A nanobody against a Dabb family protein

The target is a Dabb family protein from Myxococcia.

Target sequence: MIERVVLIKLKPEFATDEQRAAIAETTAATLPQAEGVRALRIGTPADARTRRDWDLCLQVVLDDVDAVERYRVDRVHRAYADEFLKPLMAKIHVFNFERFEAVAVS

Starting nanobody, numbered sequentially along the chain: QVQLVESGGGLVQSGDSLRLSCTASGRTISEYDVGWYRQAPGKRRELVADIYISGGTYYADSVKGRFTISRDNTKDTVYLQMNSLKPEDTAVYYCNAFEFSEVQNYWGKGTQVTVSS

Predicted structure:
Amino acid sequence: MIERVVLIKLKPEFATDEQRAAIAETTAATLPQAEGVRALRIGTPADARTRRDWDLCLQVVLDDVDAVERYRVDRVHRAYADEFLKPLMAKIHVFNFERFEAVAVS
Amino acid sequence: QVQLVESGGGLVQSGDSLRLSCTASGRTISEYDVGWYRQAPGKRRELVADIYISGGTYYADSVKGRFTISRDNTKDTVYLQMNSLKPEDTAVYYCNAFEFSEVQNYWGKGTQVTVSS
Repeated sequence: MIERVVLIKLKPEFATDEQRAAIAETTAATLPQAEGVRALRIGTPADARTRRDWDLCLQVVLDDVDAVERYRVDRVHRAYADEFLKPLMAKIHVFNFERFEAVAVS
Repeated sequence: QVQLVESGGGLVQSGDSLRLSCTASGRTISEYDVGWYRQAPGKRRELVADIYISGGTYYADSVKGRFTISRDNTKDTVYLQMNSLKPEDTAVYYCNAFEFSEVQNYWGKGTQVTVSS
């Protein structure tokens, strides 16, 4: 399992609470339909320290690195990234991590 | 509700060029990202090229430098210029219109391209 973490800084003109919420809603309605997405979590800044550097966090769960590639070139993801997100963003960082799960002690 | 009609397919020899056309009706082509896909016998349909509403393009690695996608909104038509054709380009070529906000795809019926050695 791969956890793909995406950090997005929006252009100043889009870095508002209203715009962050609207972008999150569009992301939630579209990106889960891309090839291979097992789960999606979307975050907006919880504090001013985070908001200084970042406006959105996407956490996408995919099966493996081959699934990451199929997702990356998928029509839904490409339209989201190249047409929806790219005009709004100032900066993006993308990371792919192998998921490591802890067992809860009850 | 967009209707798509492909044309320009045929039988050609290796090294030849063809231009495919995809003409929209019912809705204007300018409302969609448009792509060309192809399917050879016994294989899955694969992406060849896309052109976005913005004019940006995306190409499969197997066709980069040989194929060019273009859009003419005044004619409601998207073109695929295919140069330096190879036998492995033999397939049925399909036009696809994609609407991002509703995640909807519309397909044409396809046009056959056959490249002989």

All structures and binding outcomes described here are computed predictions, not measurements.

The first variant makes S54Y and V103L in the starting nanobody, our initial reference. S54 in CDR2 grazes target E83, while V103 in CDR3 rests against target T30 and Q33. The pair is expected to hurt binding greatly. No reliable complex emerges, perhaps because one of the larger side chains does not fit.

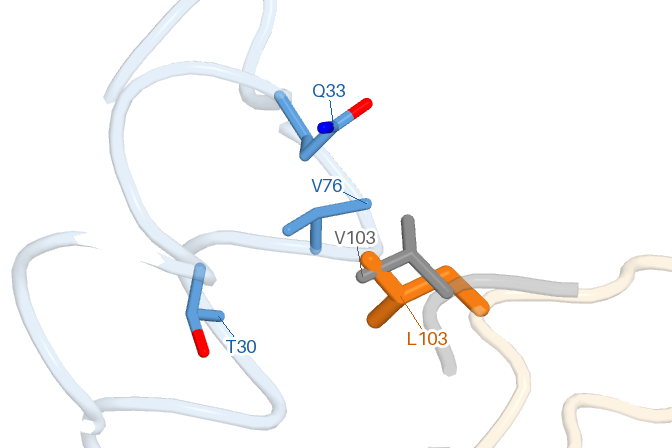
V103L beside target T30, Q33 and V76, with the old side chain gray, the new one orange and target residues blue. In every panel, a dashed line is a polar contact in that particular model; the text goes by what most predictions agree on, which may be fewer bonds.

Variant 2 combines D50N and F100H. D50 in CDR2 forms salt bridges with target R75 and R78, and F100 in CDR3 lies among target T26, T30, A79, Y80 and F84. These mutations are expected to hurt severely, and the binding mode becomes uncertain. Either neutralizing the arginines' partner or putting a polar ring on a largely nonpolar patch could be responsible.

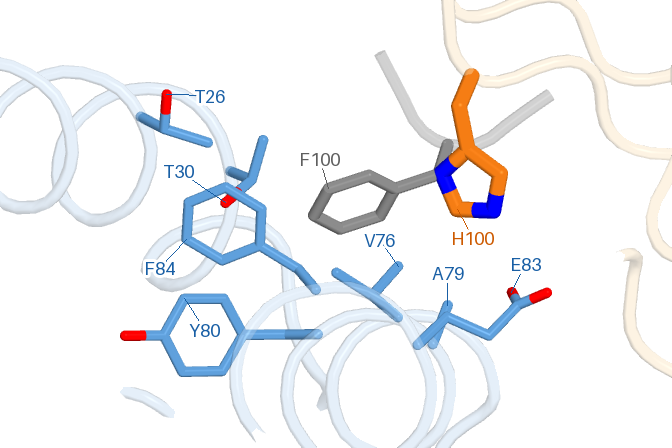
F100H among target T26, T30, A79, Y80 and F84.

In variant 3, I53G removes a CDR2 side chain where the backbone hydrogen-bonds to target E83, and F98I replaces a CDR3 ring touching target R75, V76 and A79. Together they are expected to hurt greatly, leaving no convincing pose. Glycine may loosen its loop, and branched isoleucine may substitute poorly for a flat ring.

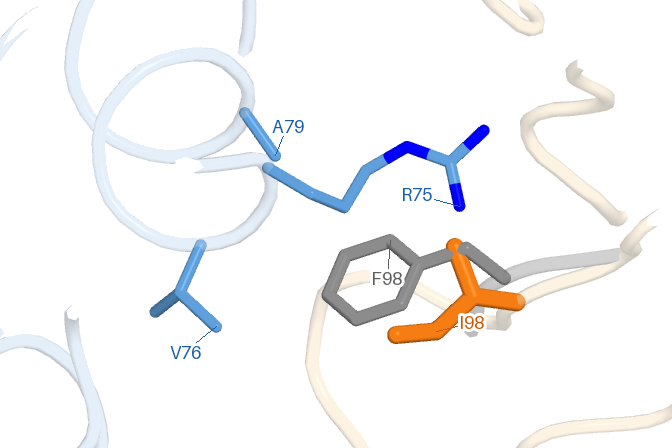
F98I beside target R75, V76 and A79.

Variant 4 carries Y52L and V103M. Y52 in CDR2 hydrogen-bonds to target R78 and D82 and leans on D82 and E83; V103 meets target T30 and Q33. The pair is expected to help greatly, and this variant becomes the reference. L52 lies against target R78 and D82, while M103 keeps valine's contacts and reaches target V76. Elsewhere, binder Y37 gains a hydrogen bond to target R75, I53 loses its backbone bond, and F98 leaves target V76. Flexible methionine may fill the surface better, though leucine could also contribute.

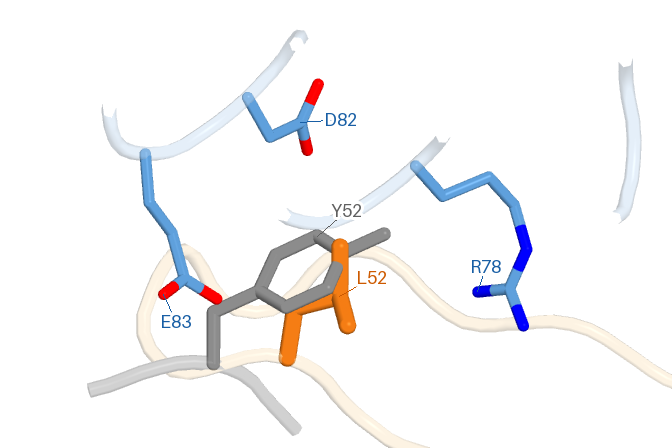
Y52L beside target R78, D82 and E83.

Variant 5 introduces D33Y and S54Y. D33 in CDR1 sits near the like charge of target E83, and S54 now hydrogen-bonds to target D82. The change is expected to hurt badly, with no dependable placement of the nanobody. Both variants containing S54Y fare poorly, suggesting little room at position 54.

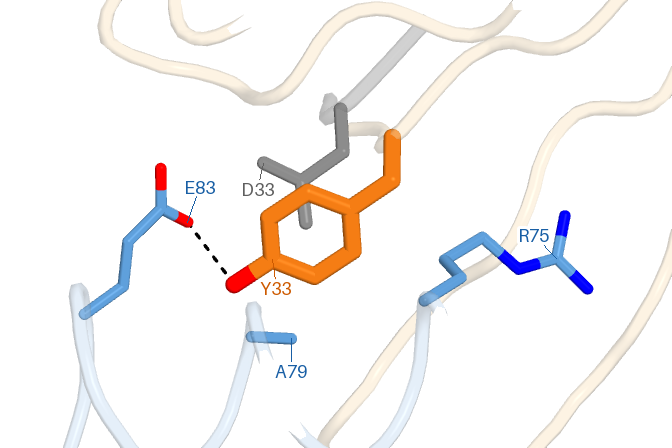
D33Y near target R75, A79 and E83.

Variant 6 alters CDR2 through I53K and G56S. I53 only brushes target E83, and G56 has no lasting contact. These mutations are expected to help, and both enter the reference. K53 lies along target E83 and forms a salt bridge with it, while S56 hydrogen-bonds to target R78. Binder L52 and S54 gain packing against target R75 and D82, respectively, and Y58 leaves target R78. The benefit probably comes from giving two charged target residues complementary partners.

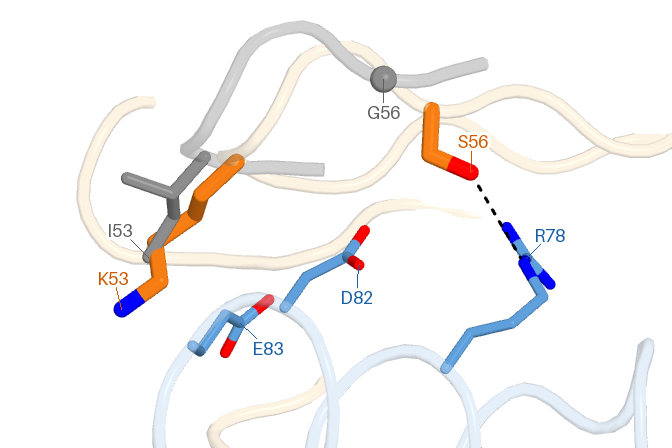
I53K and G56S with target R78, D82 and E83.

Variant 7 replaces two rings through Y58V and F98I. Y58 in CDR2 now touches target V73, and F98 rests on target R75. The pair is expected to hurt greatly, and no clear binding mode remains. This second setback with F98I suggests that an aromatic face suits the arginine, although Y58V may share the blame.

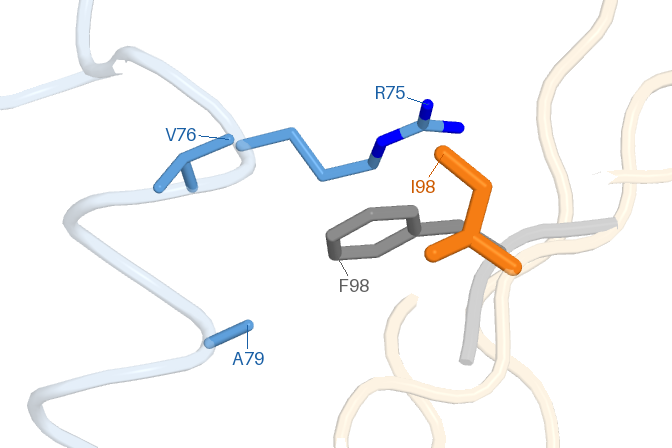
F98I with target R75, V76 and A79.

Next come S56T and F100P. S56 hydrogen-bonds to target R78, while F100 covers target T30, A79, Y80 and F84. They are expected to hurt severely, with no trustworthy complex. Proline removes the aromatic surface and constrains the backbone, making it a likelier cause than threonine, which retains a hydroxyl.

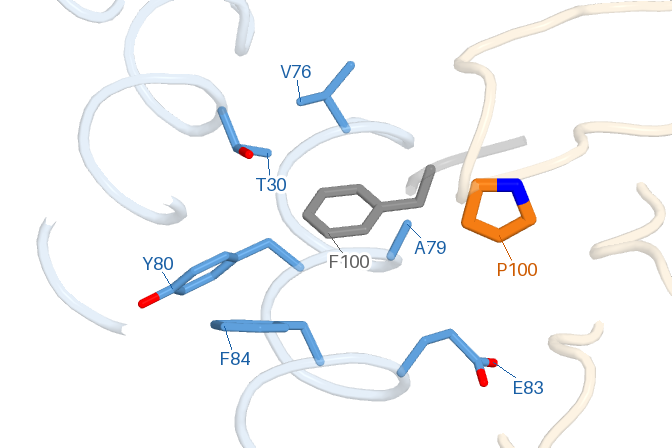
F100P among target T30, A79, Y80 and F84.

Variant 9 pairs Y58F with N105D. Y58 contacts target V73, and N105 in CDR3 hydrogen-bonds to target R75. Binding is expected to stay about the same, so the reference stands. F58 still meets target V73, D105 forms a salt bridge with target R75, and L52 loses contact with that arginine. The tyrosine hydroxyl seems dispensable, and the cost of desolvating aspartate may offset its new attraction.

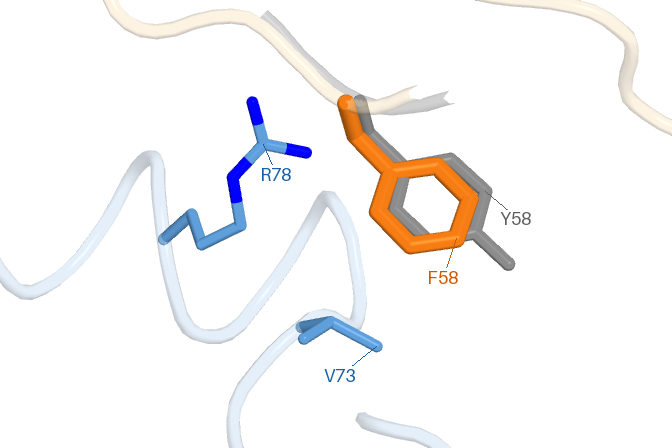
Y58F beside target V73 and R78.

In variant 10, N96A and N105E replace two CDR3 asparagines that hydrogen-bond to target R75. This is expected to hurt greatly, and the nanobody cannot be placed reliably. Alanine cannot supply the side-chain bond, and glutamate may be poorly positioned to compensate.

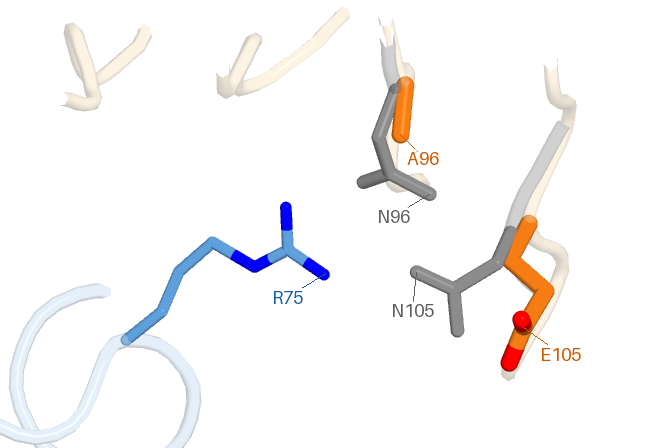
N96A and N105E around target R75.

Variant 11 makes D50E and M103H. D50 now pairs with target R78, while M103 spans target T30, Q33 and V76. The mutations are expected to hurt badly, leaving the pose unresolved. Glutamate preserves the charge but may overreach, and histidine may lack the pliable, nonpolar fit of methionine.

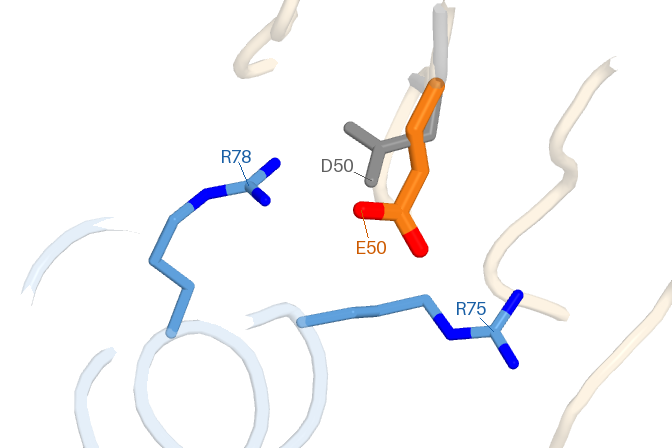
D50E beside target R75 and R78.

Variant 12 combines D33S, near target E83, with Q104R, at a CDR3 position without persistent contact. The pair is expected to hurt. S33 trades a like-charge approach for a hydrogen bond to target E83, and R104 remains unengaged. These contacts do not explain the loss.

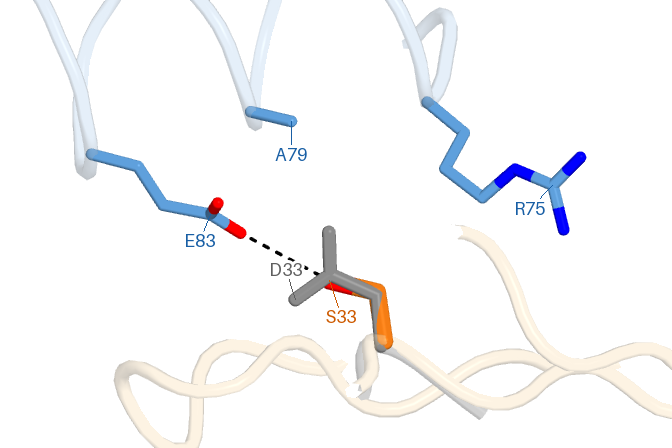
D33S near target R75, A79 and E83.

Variant 13 carries D50P and T57V in CDR2. D50 forms its salt bridge with target R78, which T57 only skims. Together they are expected to hurt severely, and no credible pose results. Proline eliminates the charge and may distort the strand, making it the stronger suspect.

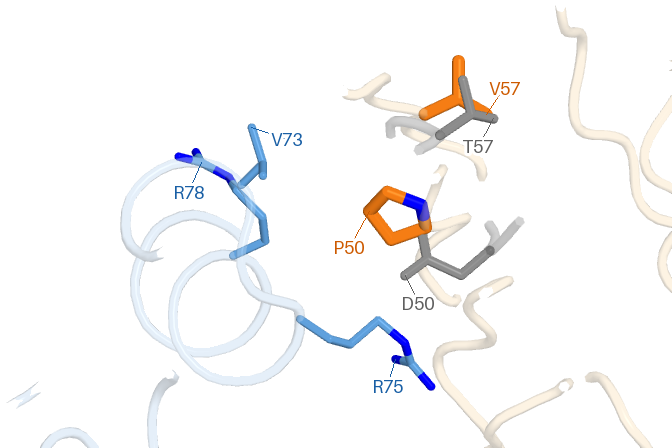
D50P and T57V with target V73, R75 and R78.

In variant 14, D33K reverses the charge near target E83, and F100V shrinks the residue covering target T30, A79, Y80 and F84. The combination is expected to hurt greatly, with no well-defined complex. Valine is probably too small for this patch, and lysine might be repelled by the target's nearby arginines.

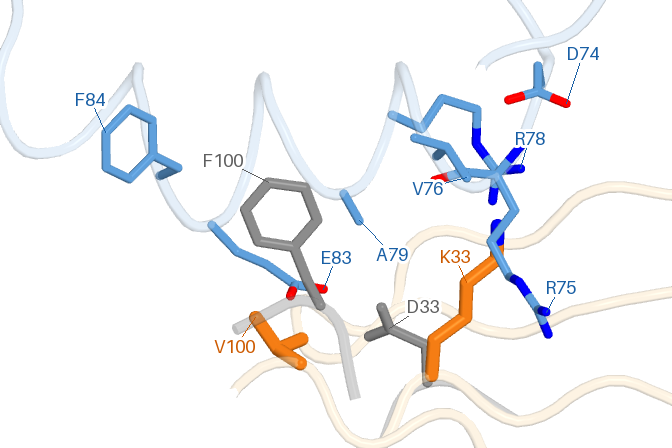
F100V and D33K with target residues including R75, R78, A79, E83 and F84.

Variant 15 introduces Q104K and N105Q. Q104 has no regular partner, while N105 hydrogen-bonds to target R75. The pair is expected to help and joins the reference. K104 stays unengaged, Q105 keeps the hydrogen bond, and L52 loses contact with target R75. The longer amide may bond more comfortably, but the contacts offer no clear explanation.

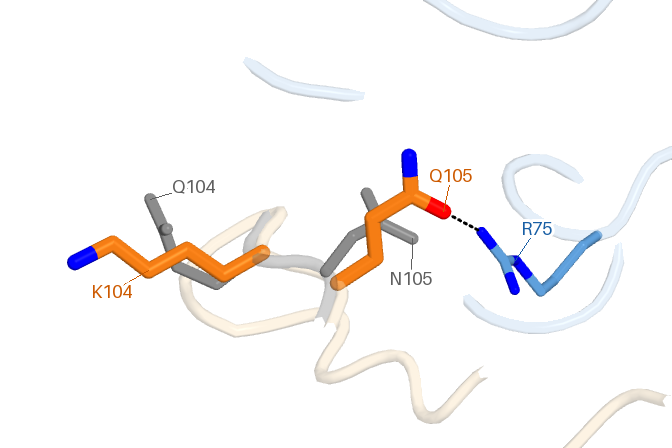
N105Q and Q104K with target R75.

Variant 16 makes S56G and Y58H. S56 hydrogen-bonds to target R78 through both backbone and side chain, and Y58 touches target V73. The mutations are expected to hurt. H58 contacts target V73 and R78, but G56 disengages and S54 loses its hydrogen bond and packing with target D82. Serine at 56 may therefore help hold this whole turn against the target.

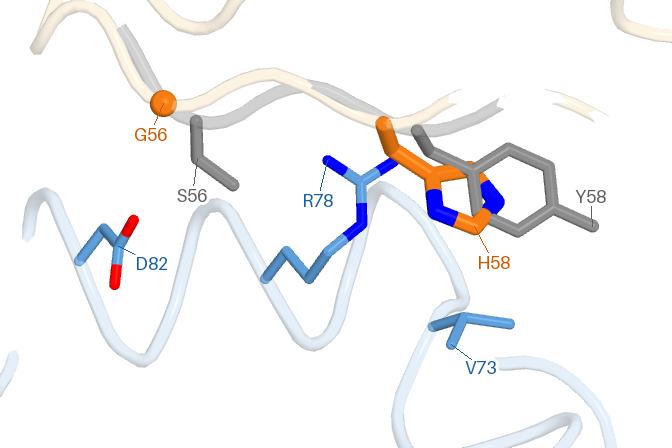
Y58H and S56G with target V73, R78 and D82.

The best design is variant 15, carrying Y52L, I53K, G56S, V103M, Q104K and N105Q. It is predicted to bind far better than the starting nanobody, with a confidently modelled interface.

Final sequence: QVQLVESGGGLVQSGDSLRLSCTASGRTISEYDVGWYRQAPGKRRELVADILKSGSTYYADSVKGRFTISRDNTKDTVYLQMNSLKPEDTAVYYCNAFEFSEMKQYWGKGTQVTVSS

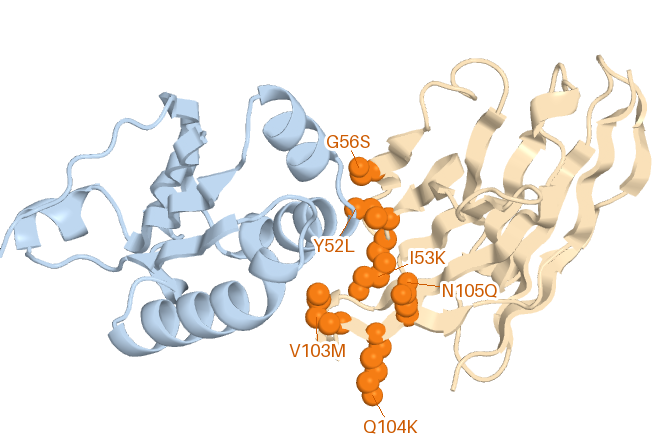
The final complex, with the target pale blue, the binder pale orange and side chains that differ from the start as orange spheres.

The predictions favor a binder that covers the nonpolar part of the target's helical face and complements the charges beside it. In CDR3, that means phenylalanine at 100 against target T30, A79, Y80 and F84, and flexible methionine at 103 across target T30, Q33 and V76. Target R75 is served by a ring at 98 and hydrogen-bond acceptors at 96 and 105. In CDR2, the favored set is D50, L52 and S56 around target R78, a small hydroxyl-bearing residue at 54 for target D82, a positive charge at 53 for target E83, and a ring at 58 against target V73.

Because mutations always come in pairs here, these individual preferences remain inferences. The predictions argue against bulk at binder position 54, replacing D50 even with a close relative, giving up either F98 or F100, and stripping the polar side chains from 56 or 96.